# Antibody designs against a lipoyl-binding domain

The target is a bacterial lipoyl-binding domain-containing protein: MGRVALEGAALSLRAPMPGLVLRVLVAEGEQVHPGRPLVVIEAMKMENELRAAGAGLVRRVLVAPGDAVEKGALLVELGPGAR

The starting antibody Fv, numbered sequentially along its heavy (H:) and light (L:) chains: VH: QVQLVQSGAEVKKPGSSVKVSCKASGGSLTYYNVGWVRQAPGQGLEWVGSVFLPTGTANYARKFQGRVTITADKSSNIAYMELTSLRFEDTAVYYCARIGGYNPYTGETTARHALDVWGQGTTVTVSS VL: QSALTQPPSASGSPGQSVTISCTGTYNDIGYNDYVSWYQQHAGKVPKLMIFEVSKRPSGVPDRFSGSKSGNTASLTVSGLQAEDEADYYCSSRVGSTTIYVFGGGTKLTVL

The predicted pose of the binder on its target:
């Protein structure tokens, strides 16, 4: 029995602030490492590159370029993954 | 209250083009996507495509790729849909609609990922 | 040919509940929670009734409710009233795109 599901879910990418999605840098099924850029949003006329907080498998990508997101919106769902 | 007002009805010949406008009043489209939906007589709703006003990025349903161009002028608060090489089956009411979301300048939150404000529709009739 | 399958008609008597289904693929419905429902009375523009599967815009009565299980979304109209007679369309955003698809529509008749 592993504990990876809780860690993966806790590391899913959520918007830290309201913004507009400019680019999506990962696809469903990719293995990501900590620091991997995932999504770029425009907030307050500045580009913000949002990065993986830990390792994981990209299970879903919930946003596309042009989406307006609010703080806390789920952007990329990460699940347990191999290193 | 945001309202979307579309340009008037058009009668077109096969092979020609039509360009429908969609102007917002009572609020800005600047931080939103605008979608286009059509409805042929007696038929259901059909997605055409959308444009994201901040960047002008457009996406089209596969059925319309190559014949449709969707644009916006965010400074004028207007979106446009142009459909070329018109056929009789393009006869329909064409709606614009705002895709709900978040406006970071006003803090307004609207019904996300859905068509929350609709234009009155523009009837396009293709006949010889 | 609609990407989402709805029954072409549904009916109920005043005060009853009616549920309208909307079935697609995983990519159409199961991938995300961006399902919406629209009511269209004859000769009128569509009106948003439900967004993000189950949320109601301001002004939509709570007798309209939505849900999703797997690749099937559902709209339930409880306490059916005469003014609920209309066409109902589901819609969903496809995968990680900004492309939407619609169901073929359901004509709801109040008996």
């Amino acid at each position: 029995m592993g504990r990876v599901a809780l860690e993966g879910a806790a590391l899913s990418l959520r918007a830290p602030m309201p913004g507009l999605v400019l680019r999506v840098l990962v696809a469903e099924g990719e293995q990501v490492h900590p620091g991997r850029p995932l999504v770029v949003i425009e907030a307050m006329k500045m580009e913000n590159e949002l990065r993986a907080a830990g390792a994981g498998l990209v299970r879903r990508v919930l946003v596309a370029p042009g989406d307006a997101v609010e703080k806390g919106a789920l952007l990329v769902e990460l699940g347990p993954g191999a290193r | 209250q945001v309202q979307l007002v579309q340009s008037g009805a058009e009668v077109k010949k096969p092979g020609s083009s039509v360009k429908v406008s969609c102007k917002a009043s009572g609020g800005s489209l600047t931080y939103y996507n605008v979608g286009w939906v059509r409805q042929a007589p007696g038929q259901g709703l059909e997605w055409v495509g959308s444009v994201f006003l901040p960047t002008g990025t457009a996406n089209y349903a596969r059925k319309f790729q190559g014949r449709v161009t969707i644009t916006a002028d965010k400074s004028s608060n207007i979106a446009y849909m142009e459909l070329t090489s018109l056929r009789f089956e393009d006869t329909a009411v064409y709606y614009c609609a705002r895709i709900g979301g978040y406006n970071p300048y006003t803090g307004e939150t609207t019904a996300r990922h859905a068509l929350d404000v609709w234009g009155q529709g523009t009837t396009v009739t293709v006949s010889s | 040919q609609s990407a989402l399958t709805q029954p072409p008609s549904a009916s109920g008597s005043p005060g009853q509940s009616v549920t309208i289904s909307c079935t697609g693929t995983y990519n159409d419905i199961g991938y995300n929670d961006y399902v919406s429902w629209y009511q269209q009375h004859a000769g009128k523009v569509p009106k948003l009734m439900i967004f993000e599967v189950s949320k109601r815009p301001s002004g939509v009565p709570d007798r309209f409710s939505g849900s999703k299980s797997g690749n099937t979304a559902s709209l339930t109209v409880s306490g059916l009233q005469a003014e609920d007679e209309a066409d109902y369309y589901c819609s969903s955003r496809v995968g990680s795109t900004t492309i939407y698809v619609f169901g073929g529509g359901t004509k709801l008749t109040v008996l």

All structures and binding effects here, however plausible, are computed predictions rather than measurements.

## The CDR3 loops and the target's acidic residues

Q: Is the L:R93Y design predicted to bind less well than the template (the best design so far, here the starting one)?

A: Yes, less well. L:R93, in CDR-L3, forms a salt bridge with target D67 and a hydrogen bond to the backbone of target L62. Tyrosine is uncharged and has a rigid ring, so it may suit this spot poorly, but the variant cannot be placed reliably enough to read its contacts.

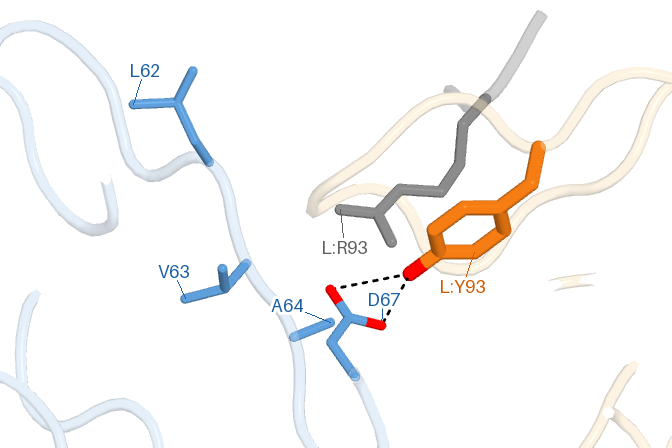
L:R93Y near target L62, V63, A64 and D67, with the old side chain gray, the new one orange and target residues blue. Only one of the repeated predictions is pictured each time, with dashes for its possible hydrogen bonds; the description keeps to bonds found in a majority of the models.

Q: Would the H:R112H design be preferred over the template?

A: No, neither is predicted to bind better. This CDR-H3 arginine forms a salt bridge with target E70, whereas histidine only grazes target A68. Elsewhere, H:Y105 gains packing on target E42, and the light chain loses hydrogen bonds to the backbone of target R60 and L62. The E70 bridge appears dispensable.

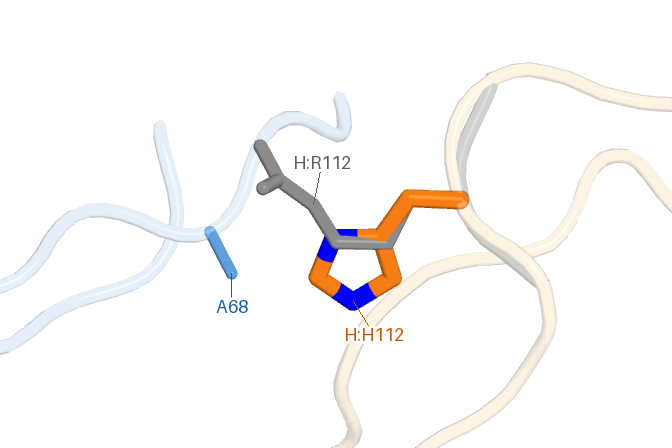
H:R112H near target A68, with the old binder overlaid on the new pose.

Q: Does L:R93Q make a better or a worse predicted binder?

A: Neither; it stays comparable. Glutamine gives up both of arginine's bonds and just brushes target A64, while L:Y31 and L:Y34 also lose contacts. Possible compensation comes from H:T55 settling against target L22 and R23, and from L:S96 bonding to the backbone of target V61. The starting design remains the template.

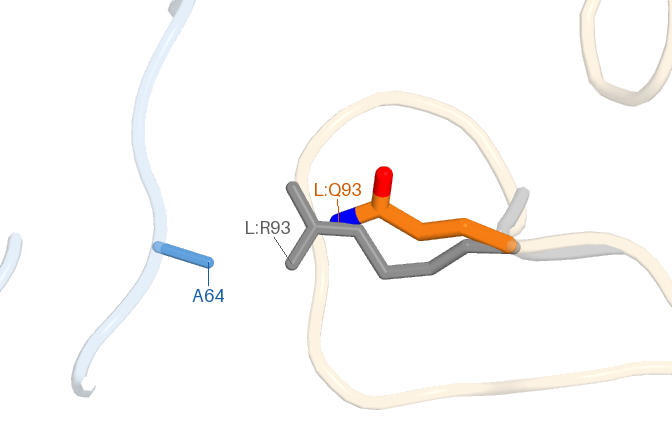
L:R93Q near target A64, with the old binder overlaid on the new pose.

## Around target L20, L22 and E42

Q: Is H:P54H bad news for predicted binding?

A: No, good news: modelled binding rises. In CDR-H2, proline hardly reaches target L20, and histidine lies just as lightly against target L22 and E42. The clearer gains are in CDR-H3, where H:P104 now packs on target E42 and H:H113 on target D67. Replacing the rigid proline may let the loops settle differently. This design becomes the template.

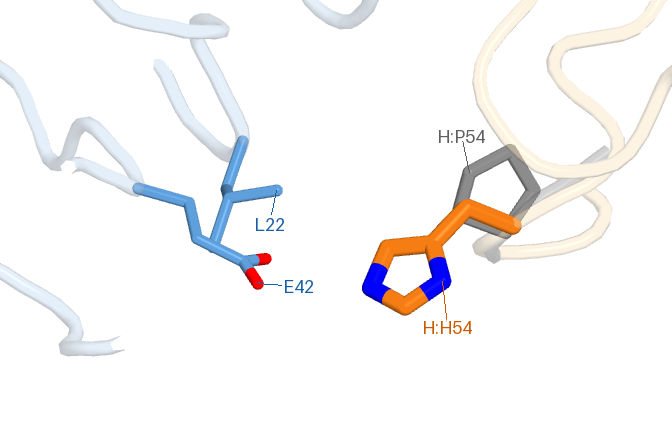
H:P54H near target L22 and E42, with the old binder overlaid on the new pose.

Q: Is the H:Y105R design expected to bind less well than the template?

A: No, just as well. The CDR-H3 tyrosine hydrogen-bonds to target E42 and rests against target K45. Arginine makes a salt bridge with E42 but drops the K45 packing, apparently an even trade. The edit is not kept.

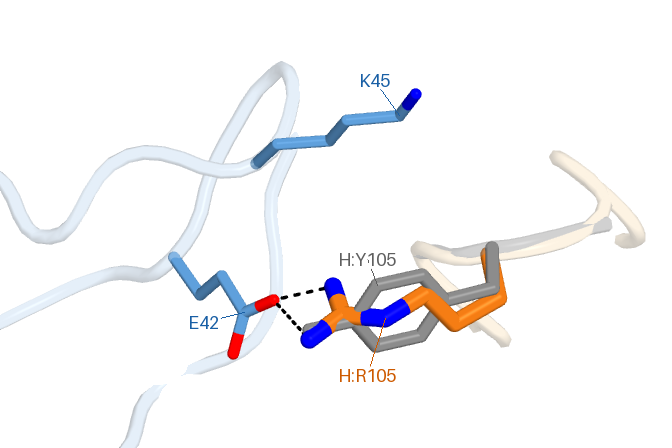
H:Y105R beside target E42 and K45.

## CDR-H2 and the CDR1 loops

Q: Would a design with H:T55V and L:Y31R be preferred over the template?

A: Yes, it is predicted to bind better. Valine swaps threonine's hydroxyl for a methyl group and turns a faint touch on target L22 into hydrophobic packing. In CDR-L1, arginine replaces tyrosine's hydrogen bond to target E28 with a salt bridge and keeps the bond to the backbone of target V61, though contacts with target R60 and L62 go.

H:F52 also gains target L22 and H:H54 bonds to target E42, while H:Y102 and H:P104 lose some packing. Both edits make chemical sense, but their shares cannot be separated. Both enter the template.

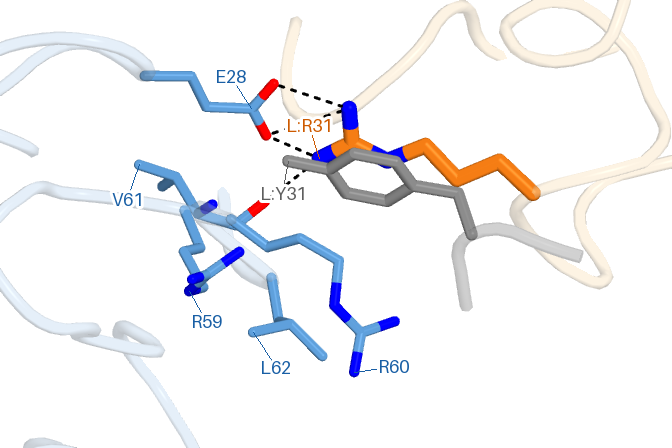
L:Y31R among target E28, R59, R60, V61 and L62.

Q: Does H:Y31L turn the template into a better or a worse binder?

A: A worse one, by prediction. Tyrosine and leucine both pack on target L20 from this CDR-H1 position, so the contacts do not explain the loss. The broad aromatic ring may simply cover the site better.

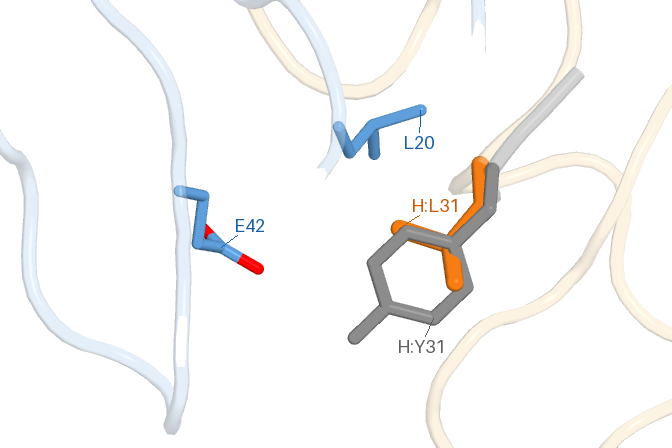
H:Y31L near target L20 and E42.

## Target D67 to E70

Q: Is L:R93H bad news for binding?

A: Yes, predicted binding suffers. Histidine is shorter than arginine and mostly neutral, and the salt bridge with target D67 gives way to faint contact with target A64 and D67. Since glutamine was tolerated on the starting template, lost charge may not be the whole reason. Both ring-bearing replacements fare worse, which suggests that shape matters too.

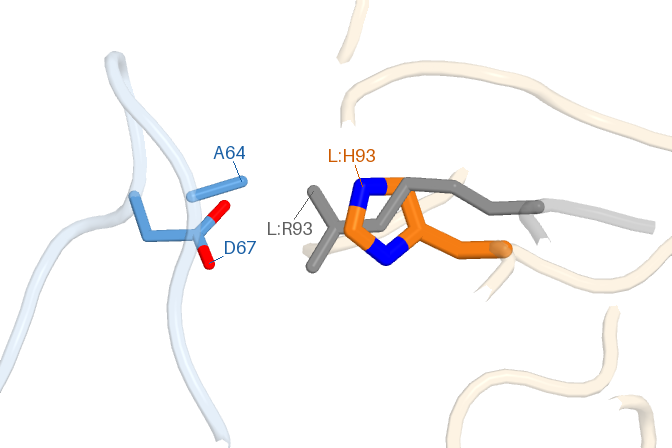
L:R93H near target A64 and D67.

Q: Is the H:R112W design predicted to bind less well than the template?

A: Yes, far less well. In this template, arginine only skims target A68. Tryptophan skims target A68 and E70, and the backbone of L:R31 gains a hydrogen bond to target R60. These contacts do not account for so large a drop. As histidine was tolerated earlier, tryptophan's bulk is a possible cause.

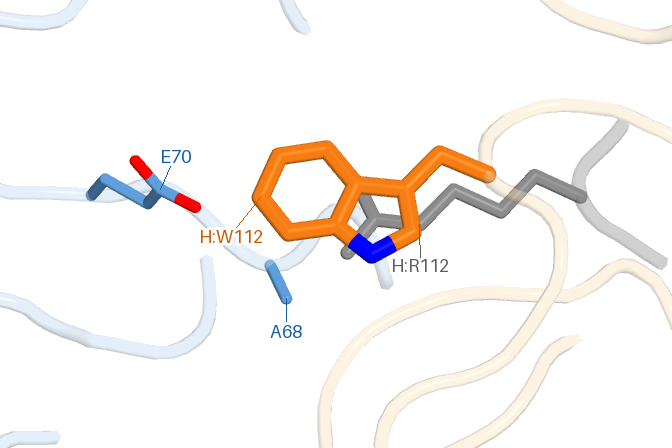
H:R112W near target A68 and E70.

## Target E42 and E28

Q: Would a design with H:H54L and H:Y105W be preferred over the template?

A: No, the template is predicted to bind better. H:H54 and H:Y105 each hydrogen-bond to target E42, and both bonds disappear. Leucine packs on target L22 instead, and tryptophan on target M44 and K45. Extra nonpolar contact seems not to repay the loss of the glutamate's partners, although neither edit can be blamed alone.

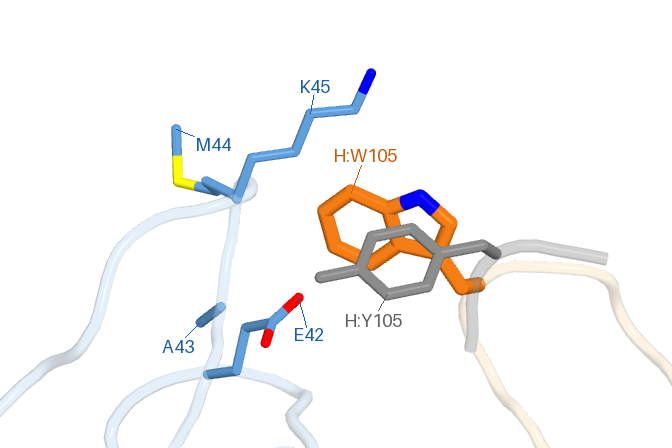
H:Y105W beside target E42, A43, M44 and K45.

Q: Do H:H54L and L:R31Y together make a better or a worse binder?

A: A worse binder, as modelled. Leucine loses the bond to target E42 and sits only loosely by target L20, L22 and E42. The restored tyrosine regains contact with target R60, but offers target E28 a hydrogen bond in place of a salt bridge. L:R93 recovers its bond to the backbone of target L62, while H:F52 and H:V55 both come off target L22. Both designs carrying H:H54L fall behind, which hints at histidine's value without isolating it.

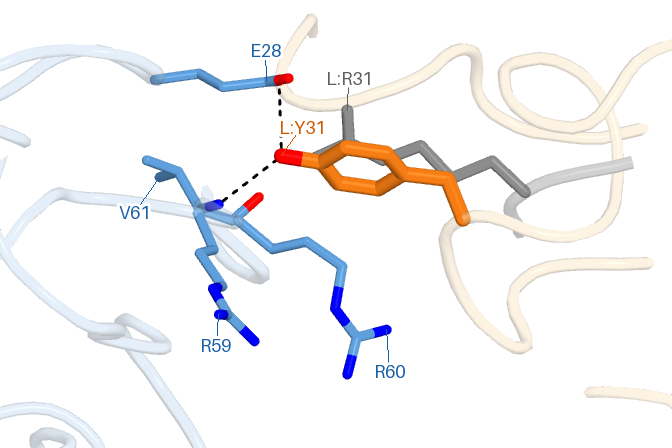
L:R31Y among target E28, R59, R60 and V61.

## The patch at target L20, L22, P65 and G66

Q: Is H:F52L bad news for predicted binding?

A: Yes, it suffers. This CDR-H2 phenylalanine spans target L20, L22, P65 and G66. Leucine keeps only P65 and G66, and new packing of H:Y105 on target E42 does not rescue the design. The smaller side chain seems unable to cover the whole patch.

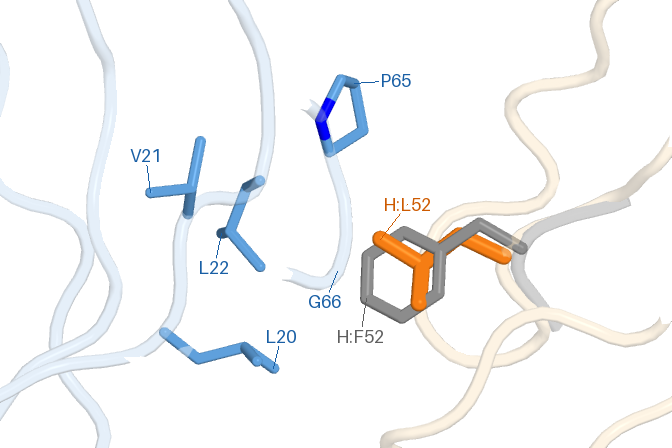
H:F52L beside target L20, V21, L22, P65 and G66.

Q: Is a design with H:N33Q and H:F52R expected to bind less well than the template?

A: Yes, much less well. H:N33, in CDR-H1, hydrogen-bonds to the backbone of target P65; the longer glutamine loses that bond and only brushes target G66 and D67. Arginine brings charge to a nonpolar patch and packs on target G66 alone. H:V55 also leaves target L22, and H:Y105 loses its bond to target E42. The gains, including a salt bridge from H:R112 to target E70, evidently fall short.

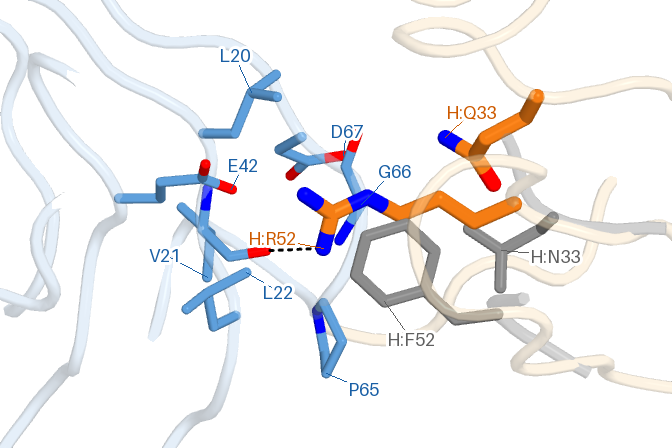
H:F52R and H:N33Q near target L20, L22, E42, P65, G66 and D67.

Q: Would the H:F52M design be preferred over the template?

A: No, the template is predicted to bind far better. Methionine holds target L20 and G66 but loses L22 and P65, while H:Y105 picks up packing on target E42. Hydrophobicity alone appears insufficient, and a flat, rigid ring probably fits best. The contacts leave unclear why methionine fares worse than leucine.

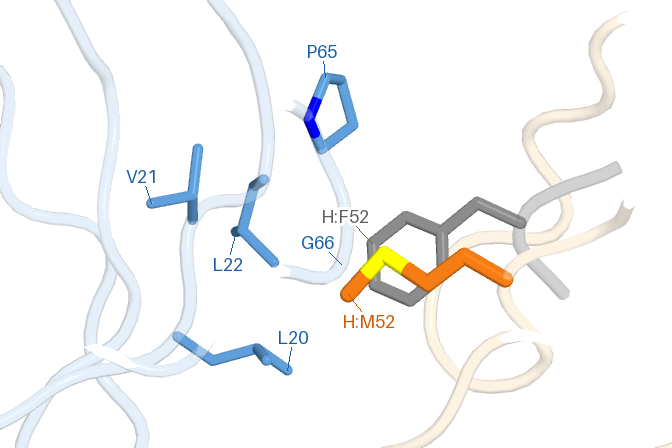
H:F52M beside target L20, V21, L22, P65 and G66.

Q: Do H:F52Q and L:R93Q together yield a better or a worse predicted binder?

A: A far worse one. The edits remove the ring from the nonpolar patch and the charge that pairs with target D67. No dependable pose emerges, so the new contacts are unknown. L:R93Q alone was neutral, which casts suspicion on H:F52Q, though that comparison used an earlier template.

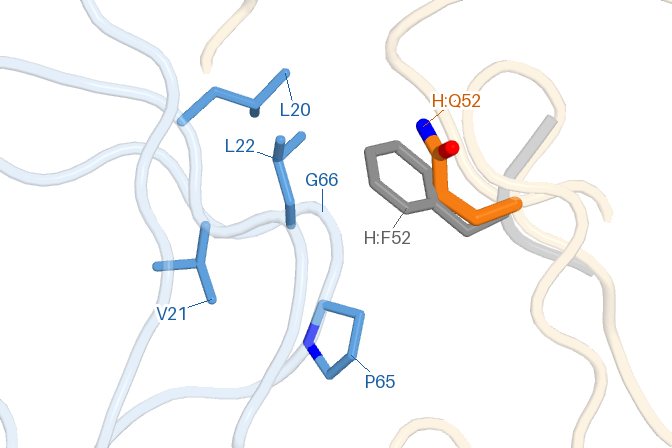
H:F52Q, overlaid on the template's pose, near target L20, V21, L22, P65 and G66.

Q: Is combining H:N33I and H:F52E bad news for binding?

A: Yes, predicted binding falls sharply. Isoleucine's side chain cannot hydrogen-bond to the backbone of target P65, and glutamate puts a charge where the ring covered nonpolar surface. Each retains only a slight touch on target G66. New contacts from H:H54, H:Y102 and L:R31, to target L20, P18 and R60 respectively, do not make up the difference.

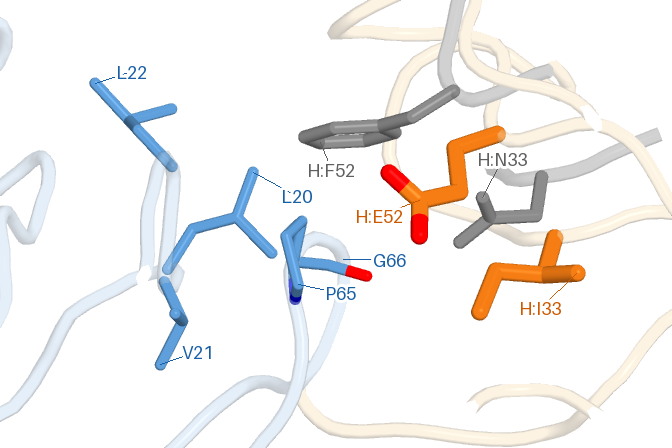
H:F52E and H:N33I near target L20, V21, L22, P65 and G66.

## From target V61 to A68

Q: Is a design with H:N33Y and L:S96F predicted to bind less well than the template?

A: Yes, less well. Tyrosine keeps the bond to the backbone of target P65 and adds packing there. In CDR-L3, serine packs on target V61 and bonds to its backbone, whereas phenylalanine packs on target L62 instead. L:R31 also loses its V61 bond and H:F52 loses target L22, though H:Y105 gains packing on target E42. The larger rings may displace their neighbours, but either edit could be responsible.

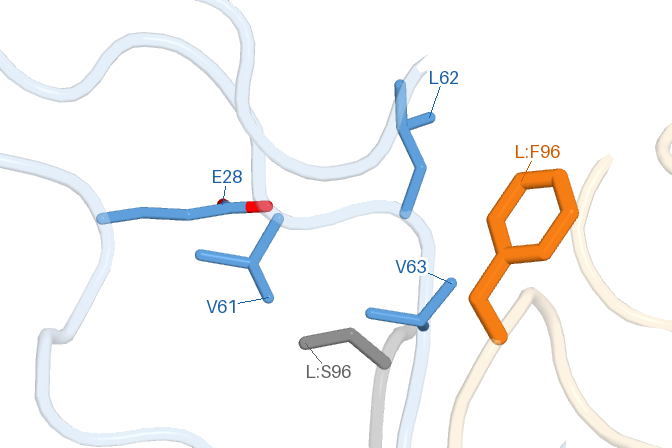
L:S96F near target E28, V61, L62 and V63.

Q: Would the H:Y102R design be preferred over the template?

A: Yes, it is predicted to bind better, and the edit is kept. Both side chains pack on target A68 from CDR-H3, so the contacts offer no explanation. The positive charge might suit the nearby acidic target residues D67 and E70, but no new salt bridge appears.

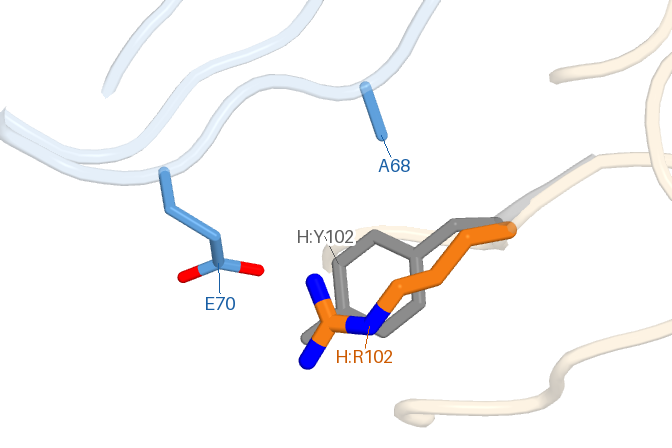
H:Y102R near target A68 and E70.

## What the target wants from a binder

The best design carries H:P54H, H:T55V, H:Y102R and L:Y31R. It has a confidently modelled interface and is predicted to bind far better than the start.

Its sequence: VH: QVQLVQSGAEVKKPGSSVKVSCKASGGSLTYYNVGWVRQAPGQGLEWVGSVFLHVGTANYARKFQGRVTITADKSSNIAYMELTSLRFEDTAVYYCARIGGRNPYTGETTARHALDVWGQGTTVTVSS VL: QSALTQPPSASGSPGQSVTISCTGTYNDIGRNDYVSWYQQHAGKVPKLMIFEVSKRPSGVPDRFSGSKSGNTASLTVSGLQAEDEADYYCSSRVGSTTIYVFGGGTKLTVL

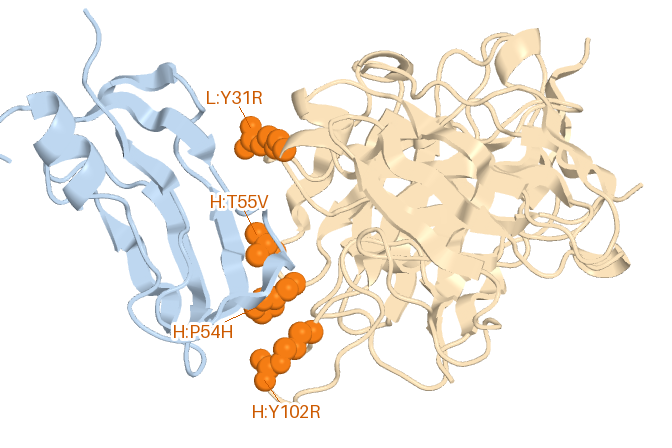
The final complex, with the target pale blue, the binder pale orange and side chains that differ from the start as orange spheres.

The predictions favor broad nonpolar cover for target L20, L22, P65 and G66. Phenylalanine at H:52 is the clearest requirement, since every design replacing it falls behind. Tyrosine at H:31 and, less certainly, valine at H:55 complete the patch.

Around it, they favor hydrogen-bond donors or positive charges facing the target's acids: histidine at H:54 and tyrosine or arginine at H:105 for E42, arginine at L:31 for E28, and arginine at L:93 for D67, though glutamine there is tolerated on the starting template. Arginine is also preferred at H:102, against target A68. Small polar H:N33 and L:S96 suit the target's backbone at P65 and V61, although neither is tested alone.

The predictions argue against aliphatic, polar or charged replacements at H:52, leucine at H:31, tyrosine or histidine at L:93, tryptophan at H:112, and trading both hydrogen bonds to target E42 for nonpolar packing.